The target was the plasmid stabilization system protein ParE from Hyphomicrobiales.

Target sequence: MRLRLTRTAARQLDHVLADIARHNPSGADAVRRRIGACLELLLRHPYAGQTTDRRGIRRIVVSPYPYIMTYRVGADEVIVRTIRHTARRPGA

Starting antibody Fv, numbered sequentially along each chain: VH: QVQLVQSGAEVKKPGASVKVSCKASGYIFTFLSMHWVRQAPGQGLEWMGYIDPRNGKTKYNEKFKGKATMTSDTSASTAYMELSSLRSDDTAVYYCARVPGYGYMMIYWGQGTTVTVSS VL: DIVMTQSPSTLSASVGDRVTITCKASQSISDYLAWYQQKPGKAPKLLISDASDLDSGVPSRFSGSGSGTEFTLTISSLQPDDFATYFCQQTYSDPWTFGQGTKLEIK

Computed backbone of the complex, before any changes:
């Protein structure tokens, strides 16, 4: 079983961690470790996330942090599609 | 913006060594391996290997074992590649490139460092 | 090592042409293939990852397709800014390897 991030997810991960680290480098490292643990969980339990309204797309919360990963399960891989903050969309 | 800034061009004699640096500017964090790619004059691209700057773990293309040594200084957000026992066929542009953790693409590239080995 | 073979090595085309560059792998790499554009004196730039996923900011006239051993990069309507050398790269197996490159020249 392989795990990979799409290019979009990879850029979003960098953005998320960079934003935290501007004010709280140790907090960014804690979130990074928790994301890593969630990725390892998905390798062992690919169907642990909730189903979504999009066919074949699941989501998992990076508890206790307010981040959600969306992903797809392929034949022998997990593909993480997005990594985003739960709380906000832009006002528009 | 994420940028990778490499050290300047080097001119060396055969038998010398050179250490190329690659500094991340802007905040690039975690799961990131720093890969190195060689391009000899007029030639294609050659993957040399990577370093994980969190723990110093390296992986080398077998072709470059013993030639290249990759290190990092996470406090300075800088990766290094040292080439030893330089020969004329080590003349090339050397790129650093950032690959996200669990990623399979080189998203960000340094501007390249030209190393010229001549007697 | 997985050998990546690009064809053609040099391609001459006119503005507005549809251009196709082929990359063949010596064994199956699934869809673990990236395409890069390199202009003279510059670092390579990622165009496409995972065989078909366009990188952010890359014009939609670029597209990629293929899986297994044969892959294509297509430019649907060639523009003057597209003259460059193009490289494919497999990321399925260590060592990661690049194709030898295709130089696209615009008439």

All structures and binding outcomes here were predicted from modelled interfaces, not measured.

Trial 1 made the swap light-chain Y32->E in CDR-L1, where the tyrosine lay against target R4 and hydrogen-bonded to target E77. The variant ranked far worse than the starting design, and it could not be placed reliably on the target. Glutamate might have paired with the arginine, but it probably could not replace the ring's packing, and it risked repelling E77.

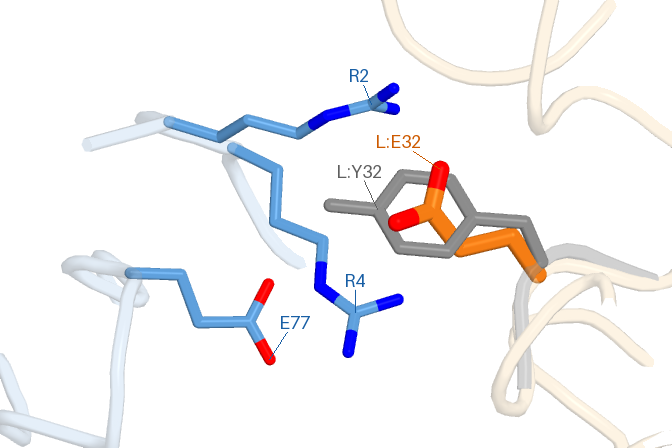
Light-chain Y32->E is laid onto the earlier pose near target R2, R4 and E77, with the old side chain gray, the new one orange and target residues blue. Each close-up shows one of several predicted models, with close polar atoms joined by dashes; a bond that most other predictions lack is treated as absent in the text.

Trial 2 tested heavy-chain Y27->F in CDR-H1, removing the hydroxyl from a ring that rested on target A21. Predicted affinity was about the same, and the starting design stayed. The phenylalanine only grazed target D14, and heavy-chain R54 lost its packing with target R32. Neither the hydroxyl nor those lost contacts seemed to contribute much.

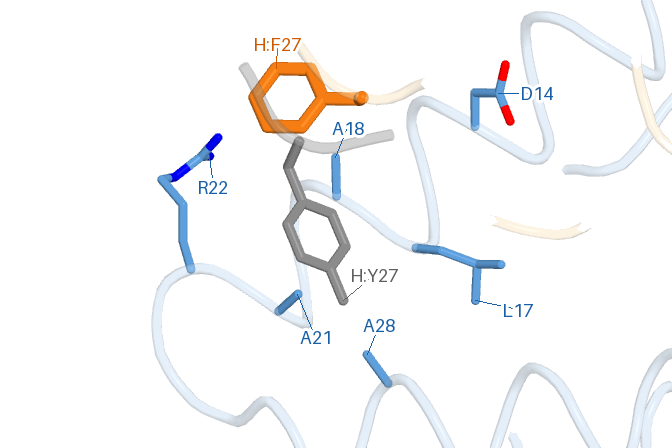
Heavy-chain Y27->F is shown with target D14, L17, A18 and A21.

In trial 3, light-chain S49->Y enlarged a framework residue that had only brushed target R7. The result was expected to be a far weaker binder and was set aside. No dependable binding pose emerged, so contacts could not explain the drop, though a bulky ring may have crowded the space around R7.

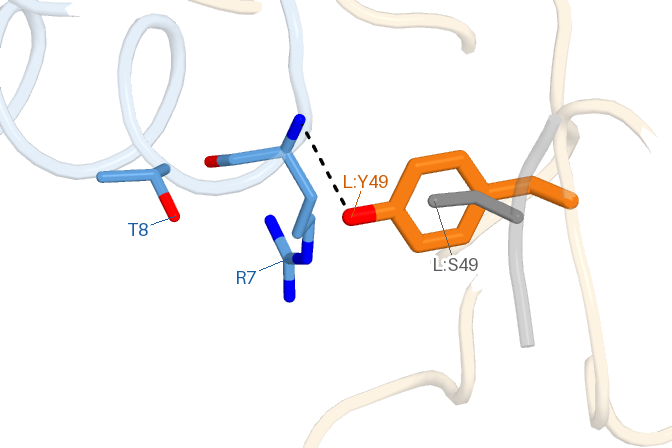
Light-chain S49->Y appears beside target R7 and T8.

Trial 4 introduced light-chain Y32->A, trimming the side chain that met target R4 and E77 to a methyl group. It ranked far worse than the starting design, and its position on the target was uncertain. Because alanine added no charge, losing the tyrosine's packing and hydrogen bond appeared to be damaging in itself.

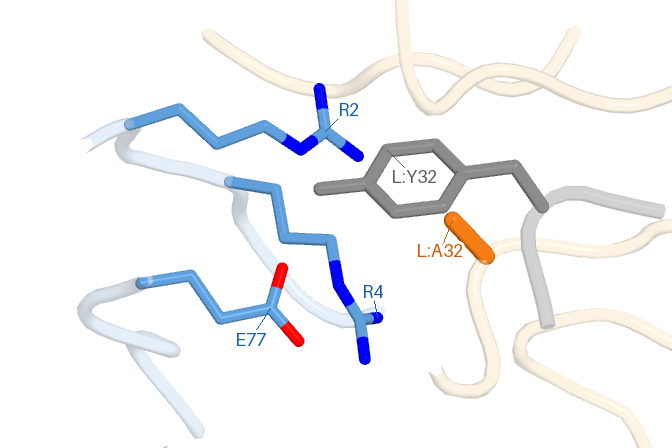
Light-chain Y32->A is drawn with target R2, R4 and E77.

Trial 5 moved to CDR-H3 with heavy-chain P100->G, at a proline seated against A10 in a target helix. Predicted affinity was far lower, and the proline was retained. The modelled complex was too uncertain to interpret. Glycine plausibly removed a small hydrophobic contact while loosening a loop that proline had held in shape.

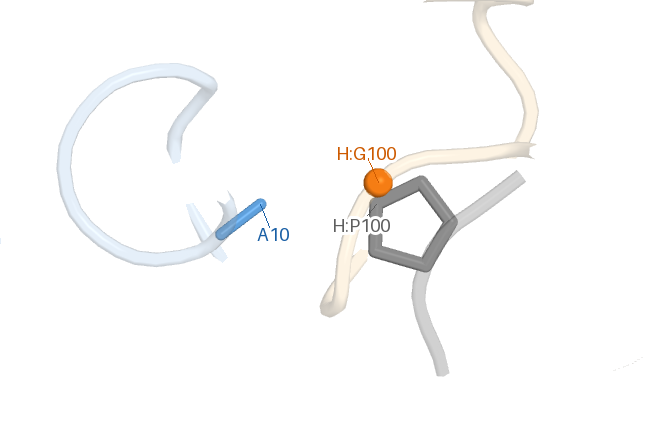
Heavy-chain P100->G is overlaid on the earlier pose next to target A10.

Trial 6 made light-chain S56->E in CDR-L2, where serine had a glancing contact with target R7. This variant ranked better and became the best design so far. The glutamate lay at the edge of target R7 and R11 without a firm contact to either. General attraction between its negative charge and the two arginines was a likely reason for the gain.

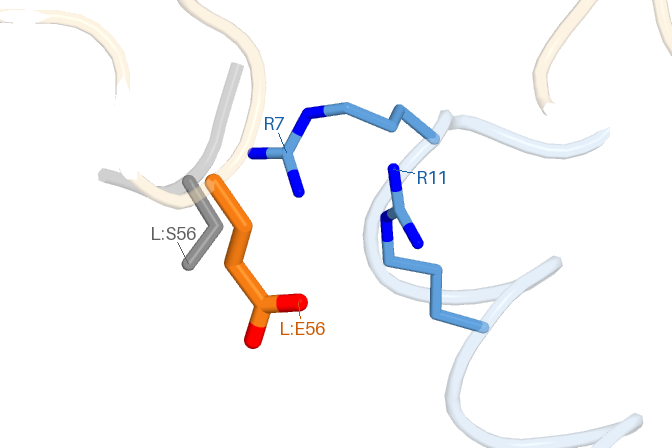
Light-chain S56->E is shown near target R7 and R11.

Trial 7 combined heavy-chain Y108->I + light-chain D53->N. In the best design so far, the CDR-H3 tyrosine lightly touched target R11 and D14, and the CDR-L2 aspartate skimmed target T6 and R7. The pair ranked far worse and was dropped. Neither new residue held a lasting target contact, although heavy-chain R98 regained a salt bridge to target D14 seen in the starting design. Losing a negative charge near R7 may have hurt, but the two swaps were not separated.

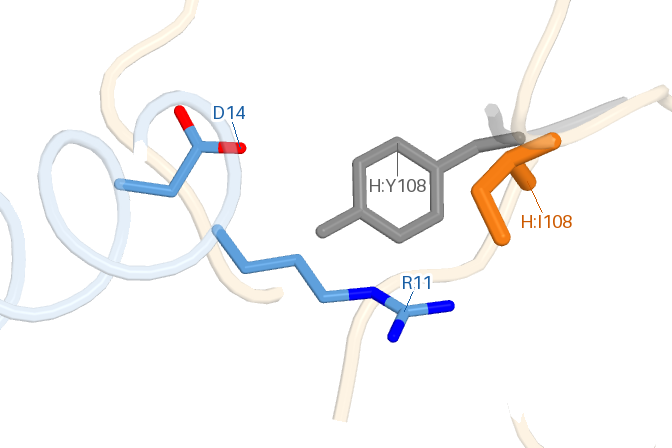
Heavy-chain Y108->I appears with target R11 and D14.

Trial 8 changed the same tyrosine beside target R11 and D14 on its own, as heavy-chain Y108->N. Predicted affinity was higher, and the swap was carried forward. Asparagine made no persistent target contact, but heavy-chain R98 again bridged to target D14, and heavy-chain I107 settled against target R7. The benefit therefore looked indirect, perhaps through a shift in the loop. It also suggested that trial 7 had suffered from the isoleucine, the light-chain swap or both, rather than simply from losing tyrosine.

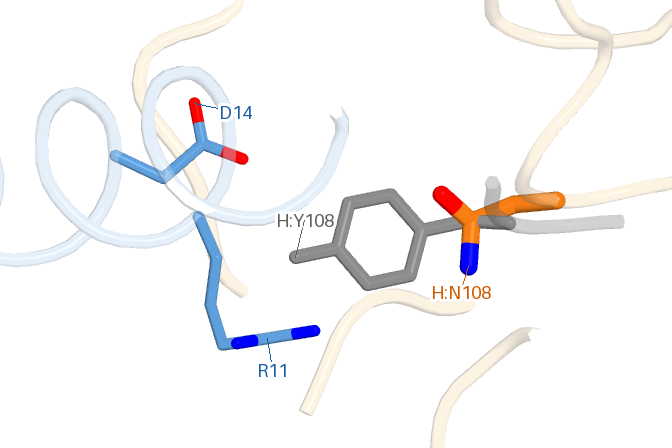
Heavy-chain Y108->N appears with target R11 and D14.

Trial 9 paired heavy-chain L32->Y + heavy-chain I107->D. The CDR-H1 leucine had no regular target contact, while the CDR-H3 isoleucine leaned on target R7. The ranking was essentially unchanged, so neither swap was kept. The new tyrosine hydrogen-bonded to target D14, and the aspartate stayed against R7 and formed a salt bridge with it. However, heavy-chain R98 lost its bridge to D14, and heavy-chain F31 lost its packing with target L13. The gains and losses may have cancelled.

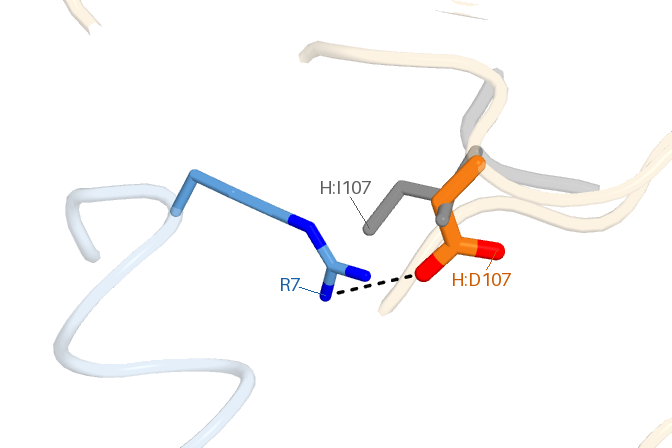
Heavy-chain I107->D is drawn beside target R7.

Trial 10 tested heavy-chain F31->R + light-chain Y32->V. The CDR-H1 phenylalanine had nestled against target L13, L17 and R32, and the tyrosine had engaged target R4 and E77. This variant was expected to be a weaker binder and was not adopted. Of those partners, arginine kept only L17 and valine only R4. Heavy-chain Y104 gained packing with target R2 and light-chain D31 a salt bridge to target R72, while heavy-chain R98 lost its bridge to target D14. Removing either aromatic ring could have caused the decline.

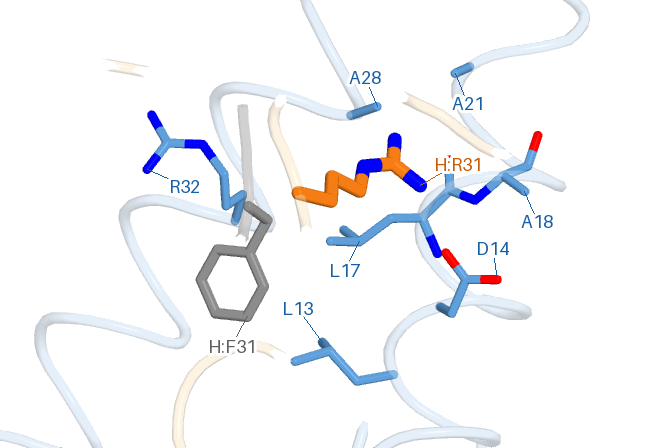
Heavy-chain F31->R is shown among target L13, D14, L17 and R32.

In trial 11, light-chain Y32->R put a positive charge where tyrosine contacted target R4 and E77. Predicted affinity came out far lower than for the best design so far. The arginine lay against R4 and formed a salt bridge with E77, but its charge sat close to both target R2 and R4. Packing was also lost between heavy-chain Y102 and target L5, and between light-chain Y92 and target R2. Repulsion probably added to the cost of losing the ring, outweighing the new bridge.

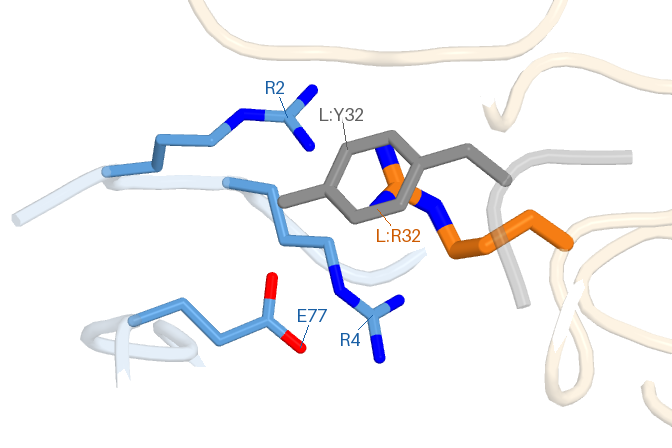
Light-chain Y32->R is drawn with target R2, R4 and E77.

Trial 12 made heavy-chain F31->I at the ring that touched target L13, L17 and R32. It ranked about level with the best design so far, which kept its phenylalanine. Isoleucine preserved the contacts with L17 and R32, though not L13. This suggested that a sizeable hydrophobic side chain was enough here, whether aromatic or not.

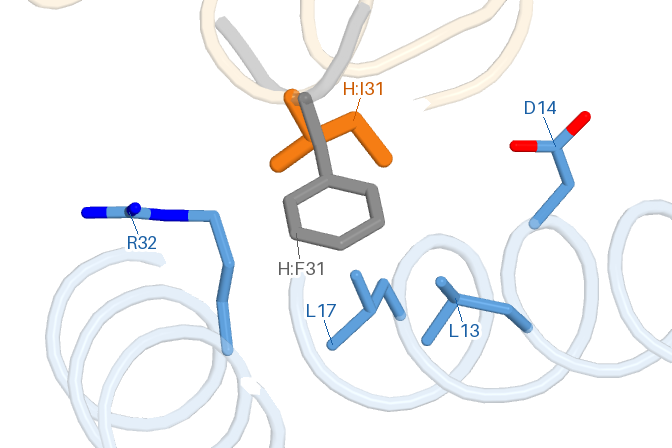
Heavy-chain F31->I is shown among target L13, D14, L17 and R32.

Trial 13 joined heavy-chain M105->F + heavy-chain I107->D in CDR-H3. Methionine had just reached target L5, and isoleucine had rested on target R7. The variant was expected to be a stronger binder, and both swaps entered the best design so far. Phenylalanine pressed against target T6 and R7, whereas aspartate had no consistent target partner. Heavy-chain F31 lost its packing with target L13, as did light-chain E56 with target R11. The new ring contact was a plausible source of the gain, but neither swap was tested alone.

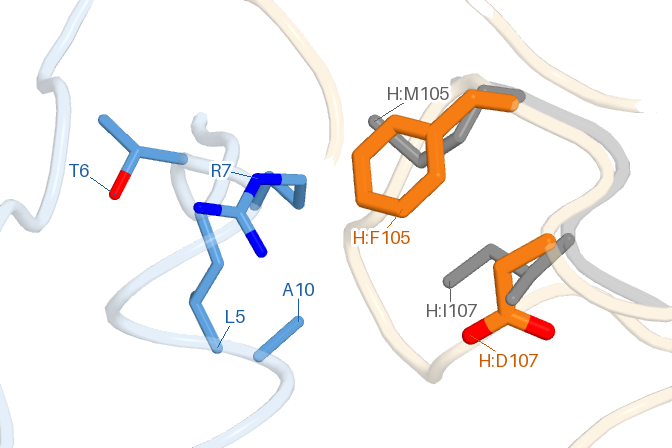
Heavy-chain M105->F + heavy-chain I107->D are shown with target L5, T6, R7 and A10.

Trial 14 added a methyl group through heavy-chain G103->A, at a CDR-H3 position in faint contact with target L5. Predicted affinity hardly moved, and glycine stayed. Alanine touched L5 just as lightly, so the methyl seemed to fit without adding useful packing.

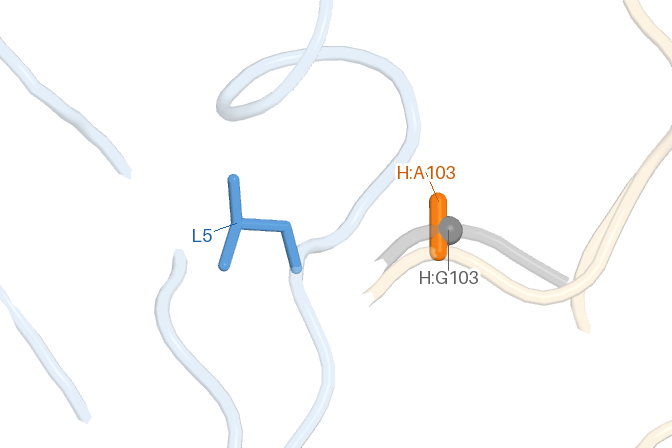
Heavy-chain G103->A appears next to target L5.

Trial 15 tested heavy-chain I28->M in CDR-H1, where isoleucine lay across L17 and A21 of a target helix. The two designs ranked about the same, and the swap was not carried forward. Methionine retained only A21, while light-chain E56 recovered its packing with target R11. The site apparently tolerated a differently shaped hydrophobic side chain.

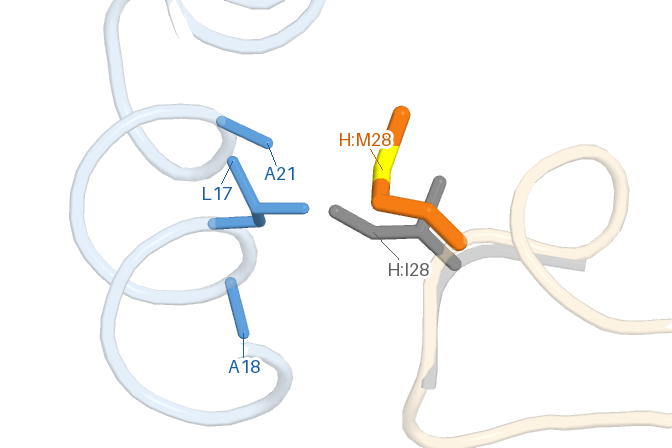
Heavy-chain I28->M is drawn with target L17, A18 and A21.

In trial 16, light-chain D31->N neutralized a CDR-L1 aspartate that formed a salt bridge with target R4 but also sat near the negative target E77. The variant ranked worse, so aspartate remained. Asparagine made a hydrogen bond to R4 in place of the bridge, and light-chain E56 gained packing with target R11. The attraction to R4 was probably worth more than relief from the repulsion with E77.

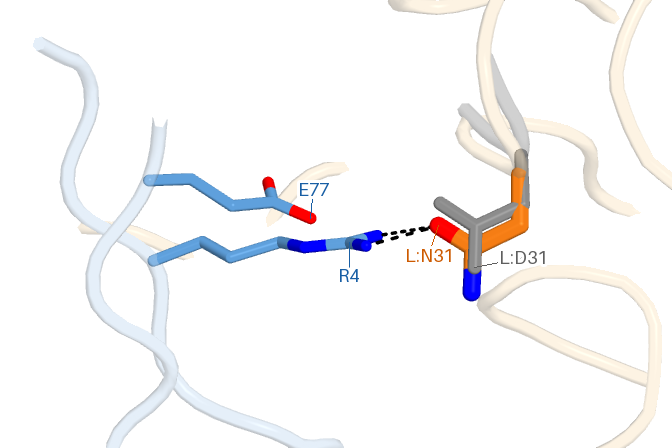
Light-chain D31->N is shown with target R4 and E77.

Trial 17 combined heavy-chain F105->N + light-chain D55->W. The phenylalanine had covered target T6 and R7, and the CDR-L2 aspartate had lain against R7 in a salt bridge. Predicted affinity was far lower, and both swaps were discarded. No trustworthy arrangement of the complex was found. Removing two partners of R7 while adding a bulky tryptophan may have disrupted that region, though each swap's share was unknown.

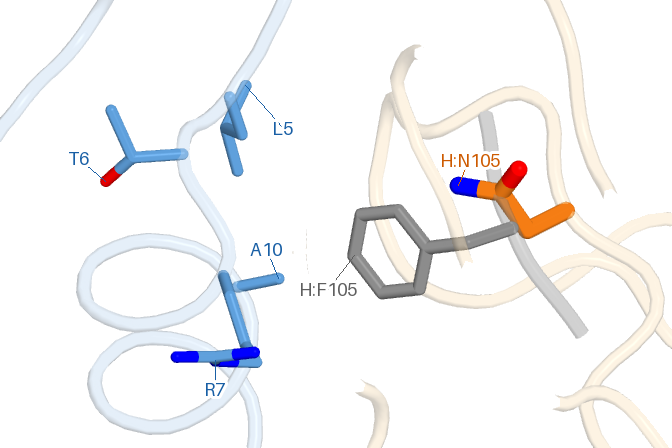
Heavy-chain F105->N is shown with target L5, T6, R7 and A10.

The best design overall came from trial 13 and carried light-chain S56->E + heavy-chain Y108->N + heavy-chain M105->F + heavy-chain I107->D. It ranked far better than the starting design, and its interface was predicted with confidence.

Final sequence: VH: QVQLVQSGAEVKKPGASVKVSCKASGYIFTFLSMHWVRQAPGQGLEWMGYIDPRNGKTKYNEKFKGKATMTSDTSASTAYMELSSLRSDDTAVYYCARVPGYGYFMDNWGQGTTVTVSS VL: DIVMTQSPSTLSASVGDRVTITCKASQSISDYLAWYQQKPGKAPKLLISDASDLDEGVPSRFSGSGSGTEFTLTISSLQPDDFATYFCQQTYSDPWTFGQGTKLEIK

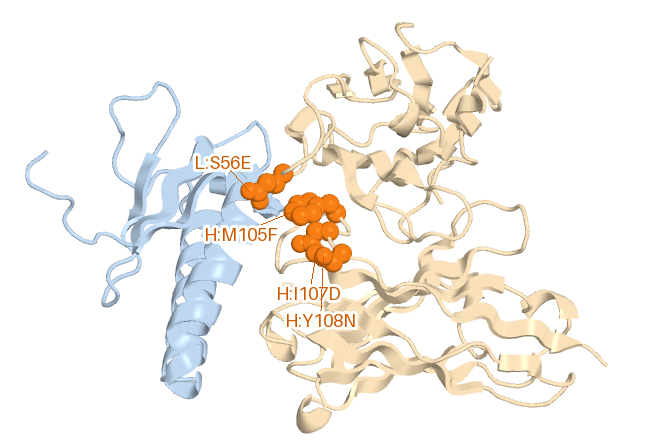
The whole final complex is shown with the target pale blue, the binder pale orange and the side chains that differ from the start as orange spheres.

Overall, the predictions favored acidic light-chain residues facing the target's arginines: D31 and D50 at target R4, D55 at target R7, and E56 at target R11. They also favored tyrosine at light-chain position 32, where it could both lie against target R4 and hydrogen-bond to target E77. Light-chain Y92 and heavy-chain Y102 and Y104 lined the target strand from R2 to L5, although these, like light-chain D50, were never varied.

Along the adjoining target loop and helices, the preferred heavy chain had proline at 100, hydrophobic side chains at 28 and 31, asparagine at 108, and phenylalanine at 105 together with aspartate at 107. Its R98 formed a salt bridge to target D14. The predictions argued against replacing light-chain Y32, neutralizing light-chain D31, putting a bulky ring at light-chain position 49 or placing glycine at heavy-chain position 100. They also gave no reason to count on a new salt bridge when it came with nearby like charges or the loss of existing contacts.